A binder for this site on a bacterial DNA-(apurinic or apyrimidinic site) lyase has to cover nonpolar side chains that lie among charged groups and exposed backbone. The chemical problem is to shield the oily surface from water without leaving polar atoms buried and unpartnered.

Target sequence: MGPEPLSVDFTADYLHDALCGSKRSVKTALMDSRIVVGVGNIYANEALFHCGIAPQRPAGALSREEWKRVTESVIRVLQQAIRKGGTTLNDFRNGLGEPGFFQADLAVYDQEEQPCRRCGRPICRVVLQGRSTFYCPVCQK

Starting binder, a helical minibinder of 63 residues: SLSFEERIRIALRGLSAIDRLFDERDGMTPEERREALELAERENRERQRVIESSPEARAYFAQ

The two are predicted to dock like this:
């Protein structure tokens, strides 16, 4: 099992070294519990948007500087999500899981065809390793 | 009692249960959705408890 993302062991240097030469996408790598435990599909998508990294990038191609951006983004996204956790479940119960209400707090996840809140370009959806992946094709490189 | 690191681990587990519920709900049977919601609610109550009962944890997540 990899480190937990809010632990001192979850660092850019760790990710760079662990994924050196990997041909897997960065998004798939973040969801691999052998790399980091506790990053689910929703927040892998959100973290990559907020740090401007395309989810399809081969993990082995990211520089240490790019991993620094990814690491900081994952930590920030998860801290904020943990703070909001009870509110999120109340929204699920009240809306019976209606996508529009929950999705109002998310930048890219489940927002296919909606305008990117940063640049206005429609959000794209692809499937990576069997999981829906959402990204802005202008903001994420 | 619980260390700061243990509280963070419990809080992450609670988030993971919520993430799975929302991401995988369309592929679940009604029974599976009910069980996943019950798990998410239980884990979220633990998340709330371990954060609220520690001034250090409360400060860490208040940012």
């Amino acid at each position: 099992m990899g480190p937990e993302p809010l632990s001192v062991d979850f660092t850019a240097d760790y990710l760079h070294d662990a994924l050196c030469g990997s041909k897997r996408s960065v998004k798939t790598a973040l969801m691999d519990s052998r790399i980091v435990v506790g990053v689910g599909n929703i927040y892998a998508n959100e973290a990559l948007f907020h740090c401007g990294i395309a989810p399809q990038r081969p993990a082995g191609a990211l520089s240490r500087e790019e991993w620094k951006r990814v690491t900081e983004s994952v930590i920030r996204v998860l801290q904020q999500a943990i703070r909001k956790g009870g509110t999120t479940l109340n929204d699920f119960r009240n809306g019976l899981g209606e996508p529009g209400f929950f999705q109002a707090d998310l930048a890219v996840y489940d927002q296919e065809e909606q305008p990117c809140r940063r640049c206005g370009r429609p959000i794209c959806r692809v499937v990576l390793q069997g999981r829906s992946t959402f990204y802005c094709p202008v903001c994420q490189k | 009692s619980l260390s700061f690191e243990e509280r963070i681990r419990i809080a992450l587990r609670g988030l993971s249960a919520i993430d799975r519920l929302f991401d995988e709900r369309d592929g679940m049977t009604p029974e599976e959705r009910r069980e996943a919601l019950e798990l998410a609610e239980r884990e979220n109550r633990e998340r709330q408890r371990v954060i609220e009962s520690s001034p250090e944890a409360r400060a860490y997540f208040a940012q």

All structures and binding effects here are model predictions, and none is an experimental finding. Each candidate is built from the working design, the best so far, and compared with it. Replacements are always in the binder, and the residues they touch belong to the target.

The first candidate, Asn44→Gly, removes a second-helix side chain that rests on target Leu89. In the model, it leaves affinity about where it was. Glycine only grazes Leu89, so the asparagine's contact seems to contribute little. Asn44 stays.

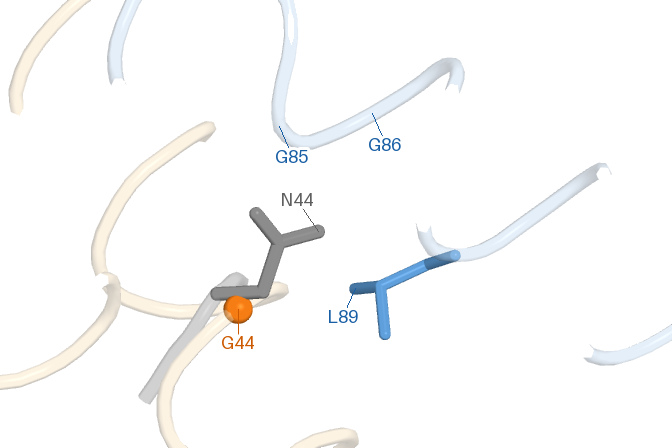
Asn44→Gly near target Gly85, Gly86 and Leu89, with the old side chain gray, the new residue orange and the target blue, as in all close-ups. These views use one predicted model apiece and draw its polar contacts as dashes; the description keeps to bonds found in a majority of the models.

Leu15→Lys changes a first-helix residue nestled against target Tyr43, Leu78, Ala81 and Ile82. In this variant, the predicted interaction is greatly weakened. Lysine hydrogen-bonds to the Gly38 backbone and still touches Tyr43 and Leu78, but leaves Ala81 and Ile82. One hydrogen bond probably cannot pay for placing a charge in this hydrophobic pocket, and leucine remains.

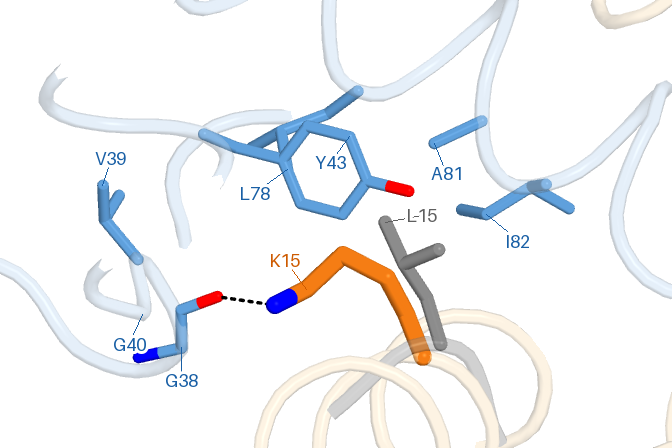
Leu15→Lys among target Gly38, Tyr43, Leu78, Ala81 and Ile82.

Leu37→Phe enlarges a second-helix residue that lies against target Phe92. Predicted affinity turns out higher. The ring reaches Leu89 and Arg93 as well as Phe92, and its broad face likely covers this patch more completely. This candidate becomes the working design.

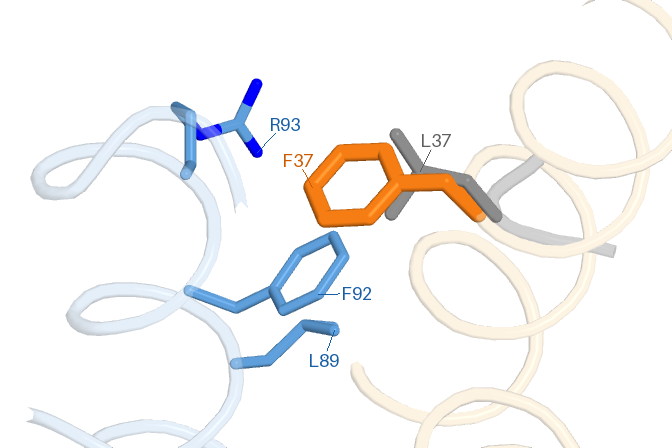
Leu37→Phe beside target Leu89, Phe92 and Arg93.

Ala11→Leu, Asp19→Ile and Asp23→Met come together on the first helix. Ala11 touches target Ile82, and Asp19 sits against Gly40, Ile42 and Tyr43. Asp23 hydrogen-bonds to Asn41 and Tyr109 and forms a salt bridge with Arg131. The predicted effect on binding is strongly negative. No reliable bound structure emerges, so new contacts cannot be read. Losing both carboxylates is a plausible cause, though crowding by Leu11 could also contribute. All three are dropped.

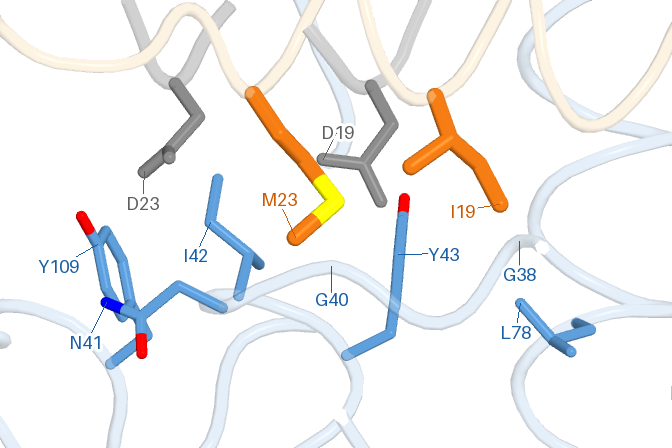
Asp19→Ile and Asp23→Met near target Gly40, Asn41, Ile42, Tyr43 and Tyr109.

The next candidate combines Glu43→Leu and Arg47→Met on the second helix with Arg58→Lys on the third. Of the old residues, only Arg47 steadily touches the target, leaning on Ile82 and hydrogen-bonding to its backbone. Together, the replacements raise predicted affinity. Met47 keeps the Ile82 contact without the hydrogen bond, while Leu43 and Lys58 make no lasting contact. Elsewhere, binder Arg13 gains a salt bridge to target Glu4. Methionine may suit Ile82 better than a charged neighbor does, but no replacement can be credited individually. All three enter the working design.

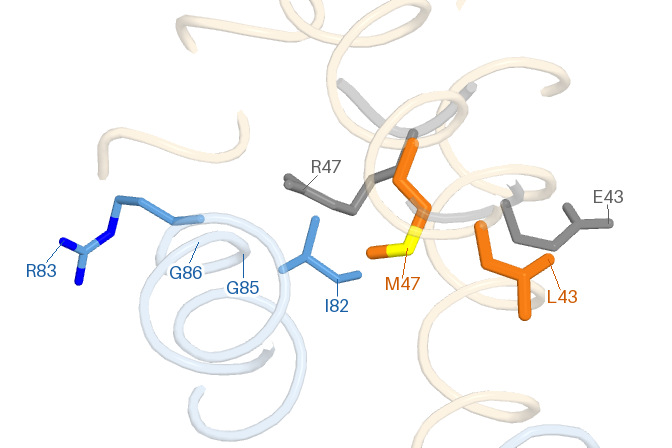
Arg47→Met and Glu43→Leu near target Ile82, Arg83, Gly85 and Gly86.

Leu15→Val, Ala40→Ser and Tyr60→Pro alter one residue in each helix. Leu15 fills its hydrophobic pocket, Ala40 touches target Phe92, and Tyr60 lies on and hydrogen-bonds to Gln79. The modelled interaction is much weaker. Valine falls short of Leu78, serine loses Phe92, and proline gives up Gln79, only brushing Ile82 and Arg83. Proline may also distort the third helix. The cost could come from any of these, and none is kept.

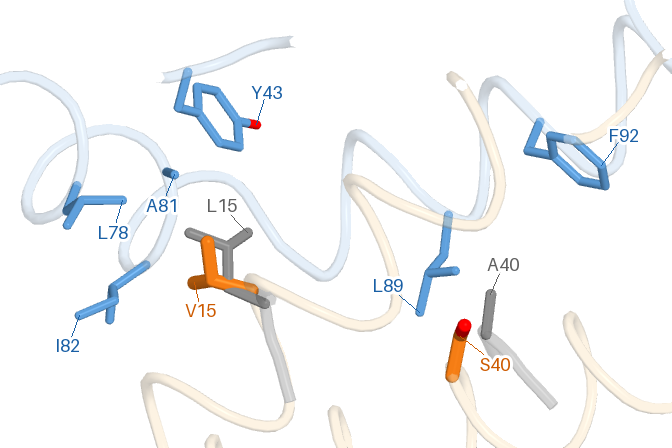
Leu15→Val and Ala40→Ser with target Tyr43, Leu78, Ala81, Ile82 and Phe92.

Phe22→Tyr adds a hydroxyl to a first-helix ring surrounded by target Ile42, Phe92, Gly95 and Tyr109. Computed affinity comes out essentially unchanged. Tyrosine keeps most of these neighbors and hydrogen-bonds to the Asp91 backbone, which may merely repay the cost of taking the hydroxyl out of water. Phe22 is retained.

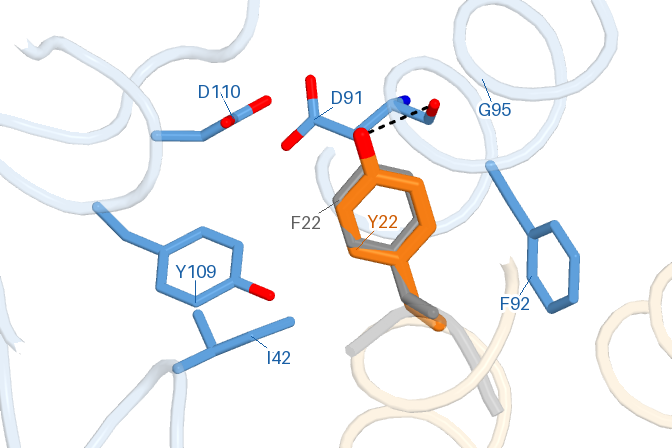
Phe22→Tyr among target Ile42, Asp91, Phe92, Gly95 and Tyr109.

Arg9→Glu reverses the charge of a first-helix residue that forms a salt bridge with target Glu4. The predicted effect is roughly neutral. Two negative charges now sit close together, yet the model hardly objects, perhaps because water screens them at this loop. Arg9 stays.

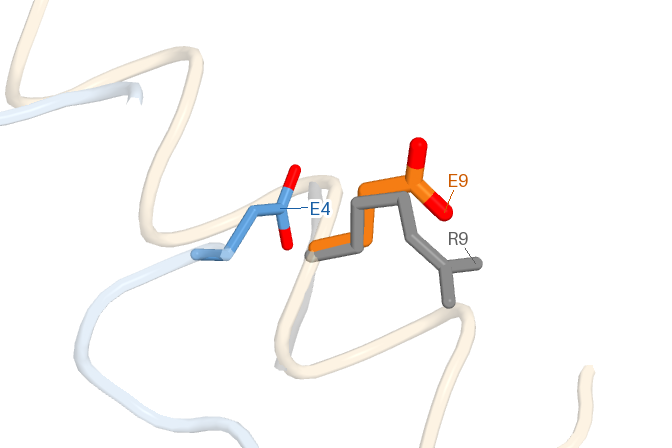
Arg9→Glu next to target Glu4.

Leu12→Phe, Phe22→Tyr and Tyr60→Phe form the next candidate. Leu12, on the first helix, touches target Glu4 and Pro5, Phe22 sits between Ile42 and Phe92, and Tyr60 bonds to Gln79. The set keeps predicted affinity about level. Phe12 additionally reaches Leu6, Val37, Gly38 and Leu78, and Tyr22 contacts Asp91 and Phe102. Phe60 touches Leu6 and Gln79, bonding to the latter through backbone. Either the added contacts are worth little or gains and losses cancel. The working design stands.

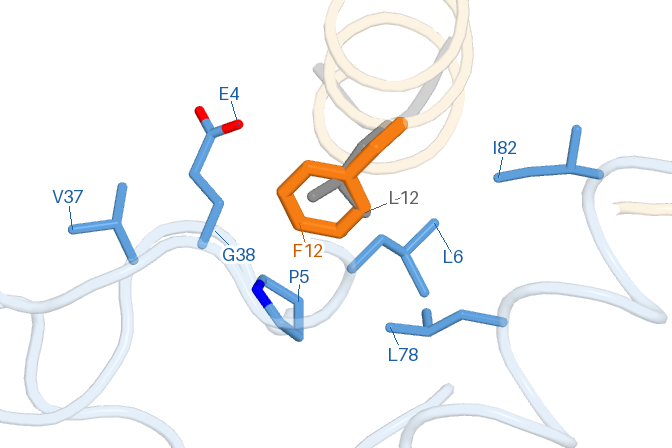
Leu12→Phe with target Glu4, Pro5, Leu6, Val37, Gly38 and Leu78.

Phe61→Leu shrinks a third-helix residue that covers target Leu6, Gln79 and Ile82 and makes a backbone hydrogen bond with Arg83. The predicted interaction is largely preserved. Leucine loses only Leu6, suggesting that an aromatic ring is optional here. With no gain, Phe61 remains.

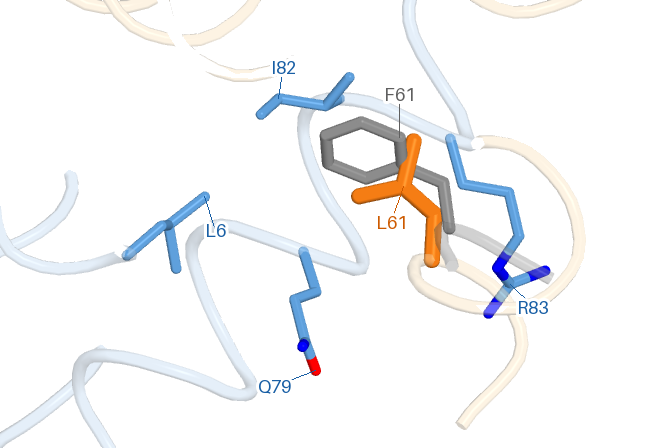
Leu61 replacing Phe61 beside target Leu6, Gln79, Ile82 and Arg83.

Leu15→Met puts a more flexible chain where leucine meets target Tyr43, Leu78, Ala81 and Ile82. Modelled affinity turns out much the same. Methionine holds all but Leu78, so an uncharged chain of similar bulk appears sufficient. It is not carried forward.

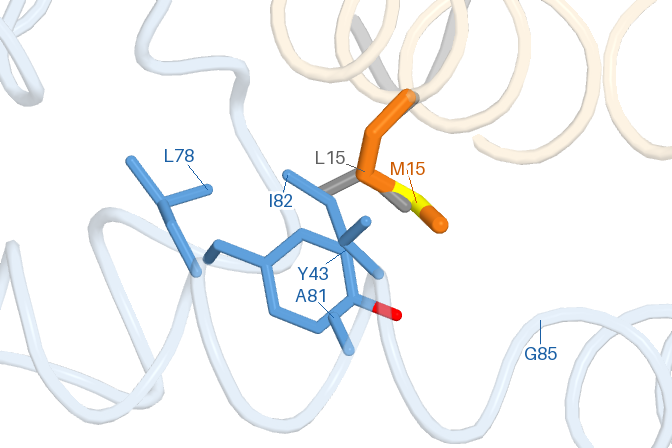
Leu15→Met among target Tyr43, Leu78, Ala81 and Ile82.

Phe61→Asn exchanges the ring over target Leu6, Gln79 and Ile82 for a small amide. The computed effect on binding is sharply negative. Asparagine leaves all three and scarcely reaches Arg83, while binder Leu15 also loses Ile82. Since leucine is tolerated here, the position probably needs nonpolar bulk against Gln79 and Ile82. Phe61 is kept.

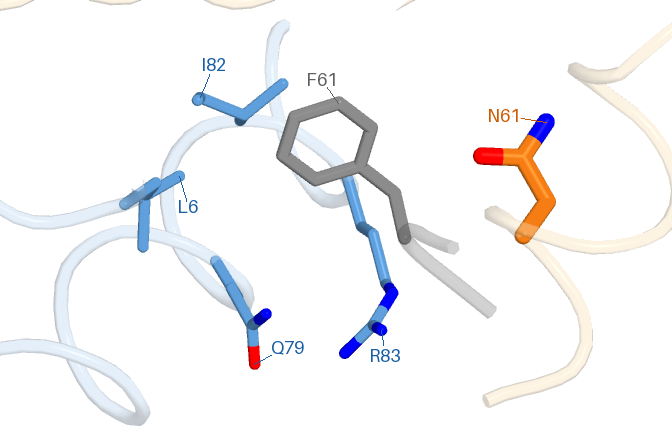
Phe61→Asn near target Leu6, Gln79, Ile82 and Arg83.

Ser16→Ala removes the hydroxyl from a first-helix residue touching target Gly38. It makes little difference to predicted affinity. Alanine touches Gly38 too, so the hydroxyl seems dispensable. The working design keeps serine.

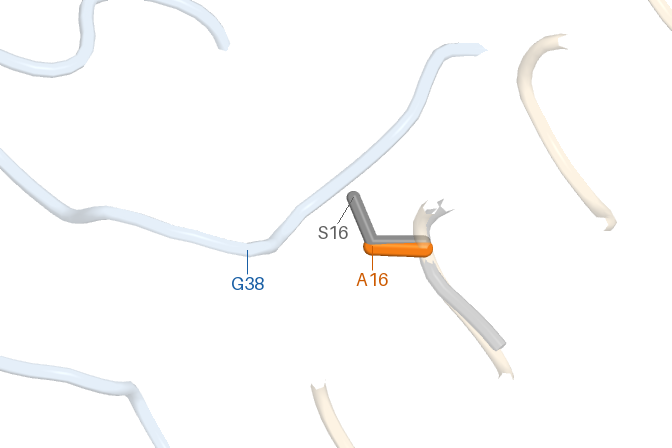
Ser16→Ala against target Gly38.

Ala36→Leu enlarges a second-helix side chain in contact with target Phe92. In this variant, the predicted interaction is severely weakened. The model finds no dependable way to seat the binder, so the reason is uncertain, but a space that fits a methyl group may be too tight for leucine. Ala36 stays.

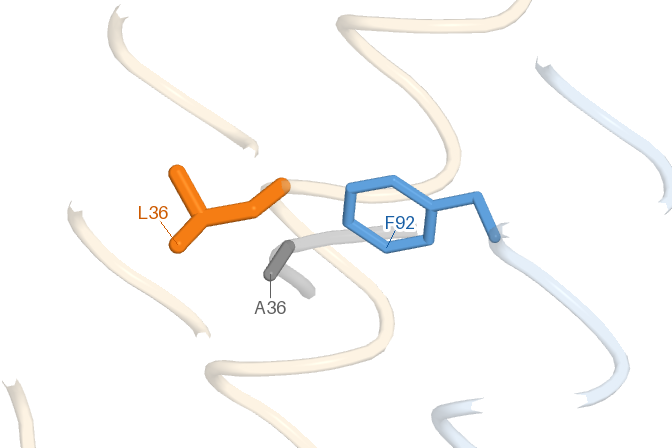
Ala36→Leu beside target Phe92, with the variant laid onto the earlier design's pose.

Ile8→Ala, Leu15→Phe and Leu21→Phe all fall on the first helix. Ile8 rests on target Leu6, Leu15 occupies its pocket, and Leu21 skims Phe92. Predicted affinity turns out far lower. Ala8 only grazes Leu6 and Ile82, and Phe21 has no stable contact. Phe15 keeps Ala81 and Ile82 but trades Tyr43 and Leu78 for Leu89 and Phe92. The ring may be too large for the pocket, although its effect is not separated from the others. The candidate is set aside.

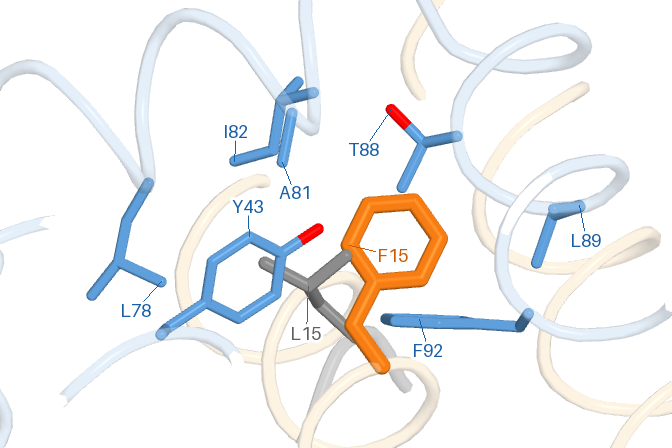
Leu15→Phe with target Tyr43, Leu78, Ala81, Ile82, Leu89 and Phe92.

Ile8→Trp, Ile18→Met and Asp19→Met also alter the first helix. Ile8 touches target Leu6, Ile18 brushes Thr88, and Asp19 hydrogen-bonds to the backbone of Asn41, Ile42 and Tyr43. The modelled effect is heavily negative. Trp8 adds Leu78 and Ile82, and Met18 finds Phe92. Met19 lies on Ile42, Tyr43 and Phe102 but makes none of the hydrogen bonds. A carboxylate suits the free backbone NH groups at the start of a helix, as here, so its loss is the leading suspect, though it is not isolated. None is adopted.

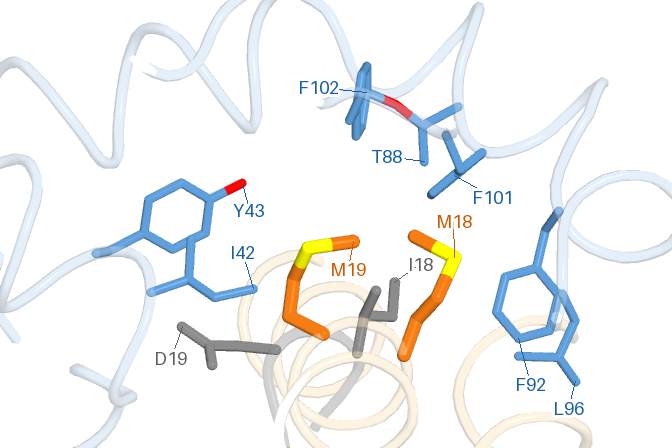
Asp19→Met and Ile18→Met near target Ile42, Tyr43, Thr88, Phe92 and Phe102.

Arg25→Lys changes the first-helix residue that forms a salt bridge with target Asp110. It leaves predicted affinity nearly unchanged. Lysine lies against Pro99 instead, suggesting that the bridge adds little. Arg25 remains.

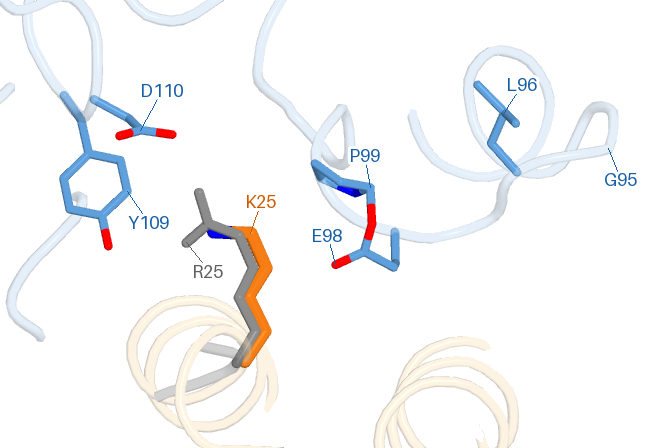
Arg25→Lys near target Pro99 and Asp110.

Ala11→Asp, Leu21→Ile and Phe22→Tyr come next. Ala11 touches target Ile82, Leu21 just reaches Phe92, and Phe22 contacts Ile42, Phe92, Gly95 and Tyr109. The computed interaction is weakened. Asp11 still sits on Ile82, Ile21 has no consistent partner, and Tyr22 swaps Gly95 for Leu89 and Phe102. Because Tyr22 alone is neutral, the charge against Ile82 is a likely cause, though Ile21 cannot be excluded. The set is dropped.

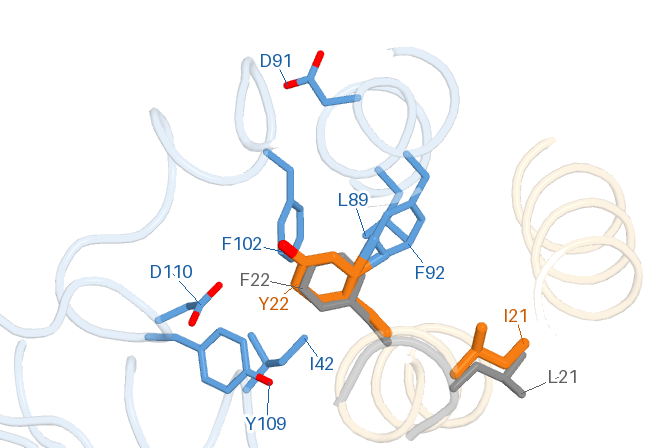
Phe22→Tyr and Leu21→Ile with target Ile42, Leu89, Phe92, Phe102 and Tyr109.

Leu15→Ile moves the branch point of the side chain facing target Tyr43, Leu78, Ala81 and Ile82. Predicted affinity comes out about the same. Like methionine, isoleucine gives up only Leu78, so the pocket appears to accept several nonpolar shapes of this size. Leucine stays.

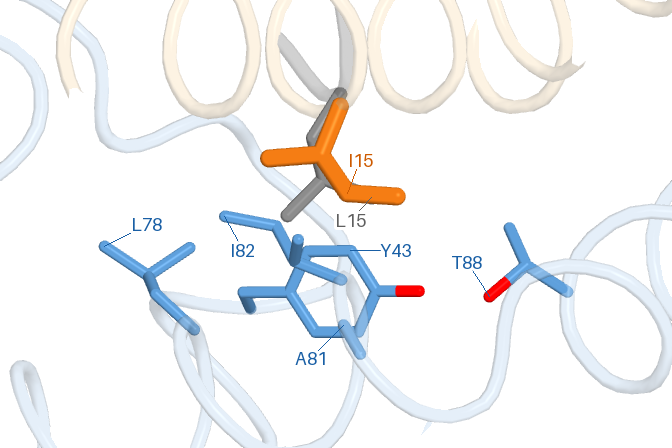
Leu15→Ile among target Tyr43, Leu78, Ala81 and Ile82.

The best design overall carries Leu37→Phe, Glu43→Leu, Arg47→Met and Arg58→Lys. It is predicted to bind far better than the starting binder, and its interface is modelled with confidence.

Final sequence: SLSFEERIRIALRGLSAIDRLFDERDGMTPEERREAFELAERLNREMQRVIESSPEAKAYFAQ

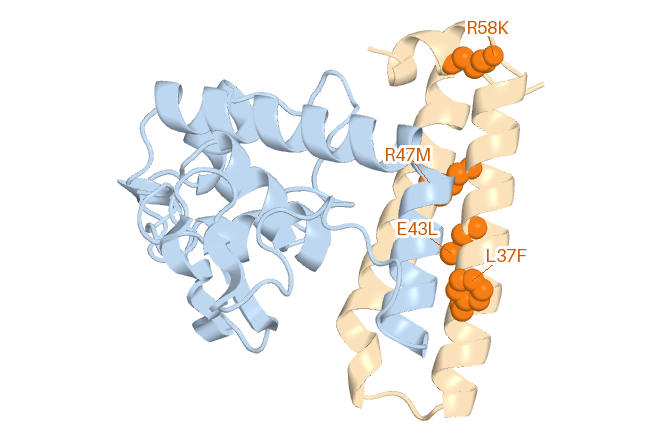
The final complex, with the target pale blue, the binder pale orange and side chains that differ from the start as orange spheres.

The predictions favor well-fitted nonpolar cover of two target patches. Around target Ile82, binder position 15 needs a medium hydrophobic chain (leucine, isoleucine or methionine), and position 61 needs phenylalanine or leucine. Methionine at 47 fits here too, though its support comes only from a combined change. Around target Phe92, the model prefers phenylalanine to leucine at binder position 37, accepts phenylalanine or tyrosine at 22, and favors small alanine at 36.

Binder Asp19 and Asp23 appear worth keeping for the backbone of target Asn41 to Tyr43 and for Tyr109 and Arg131, although neither is tested alone. The salt bridges from binder Arg9 and Arg25 look optional, as do the side-chain polar groups of Ser16 and Asn44. The predictions argue against a charge at binder position 15 and probably at 11, a small polar residue at 61, and extra bulk at 36.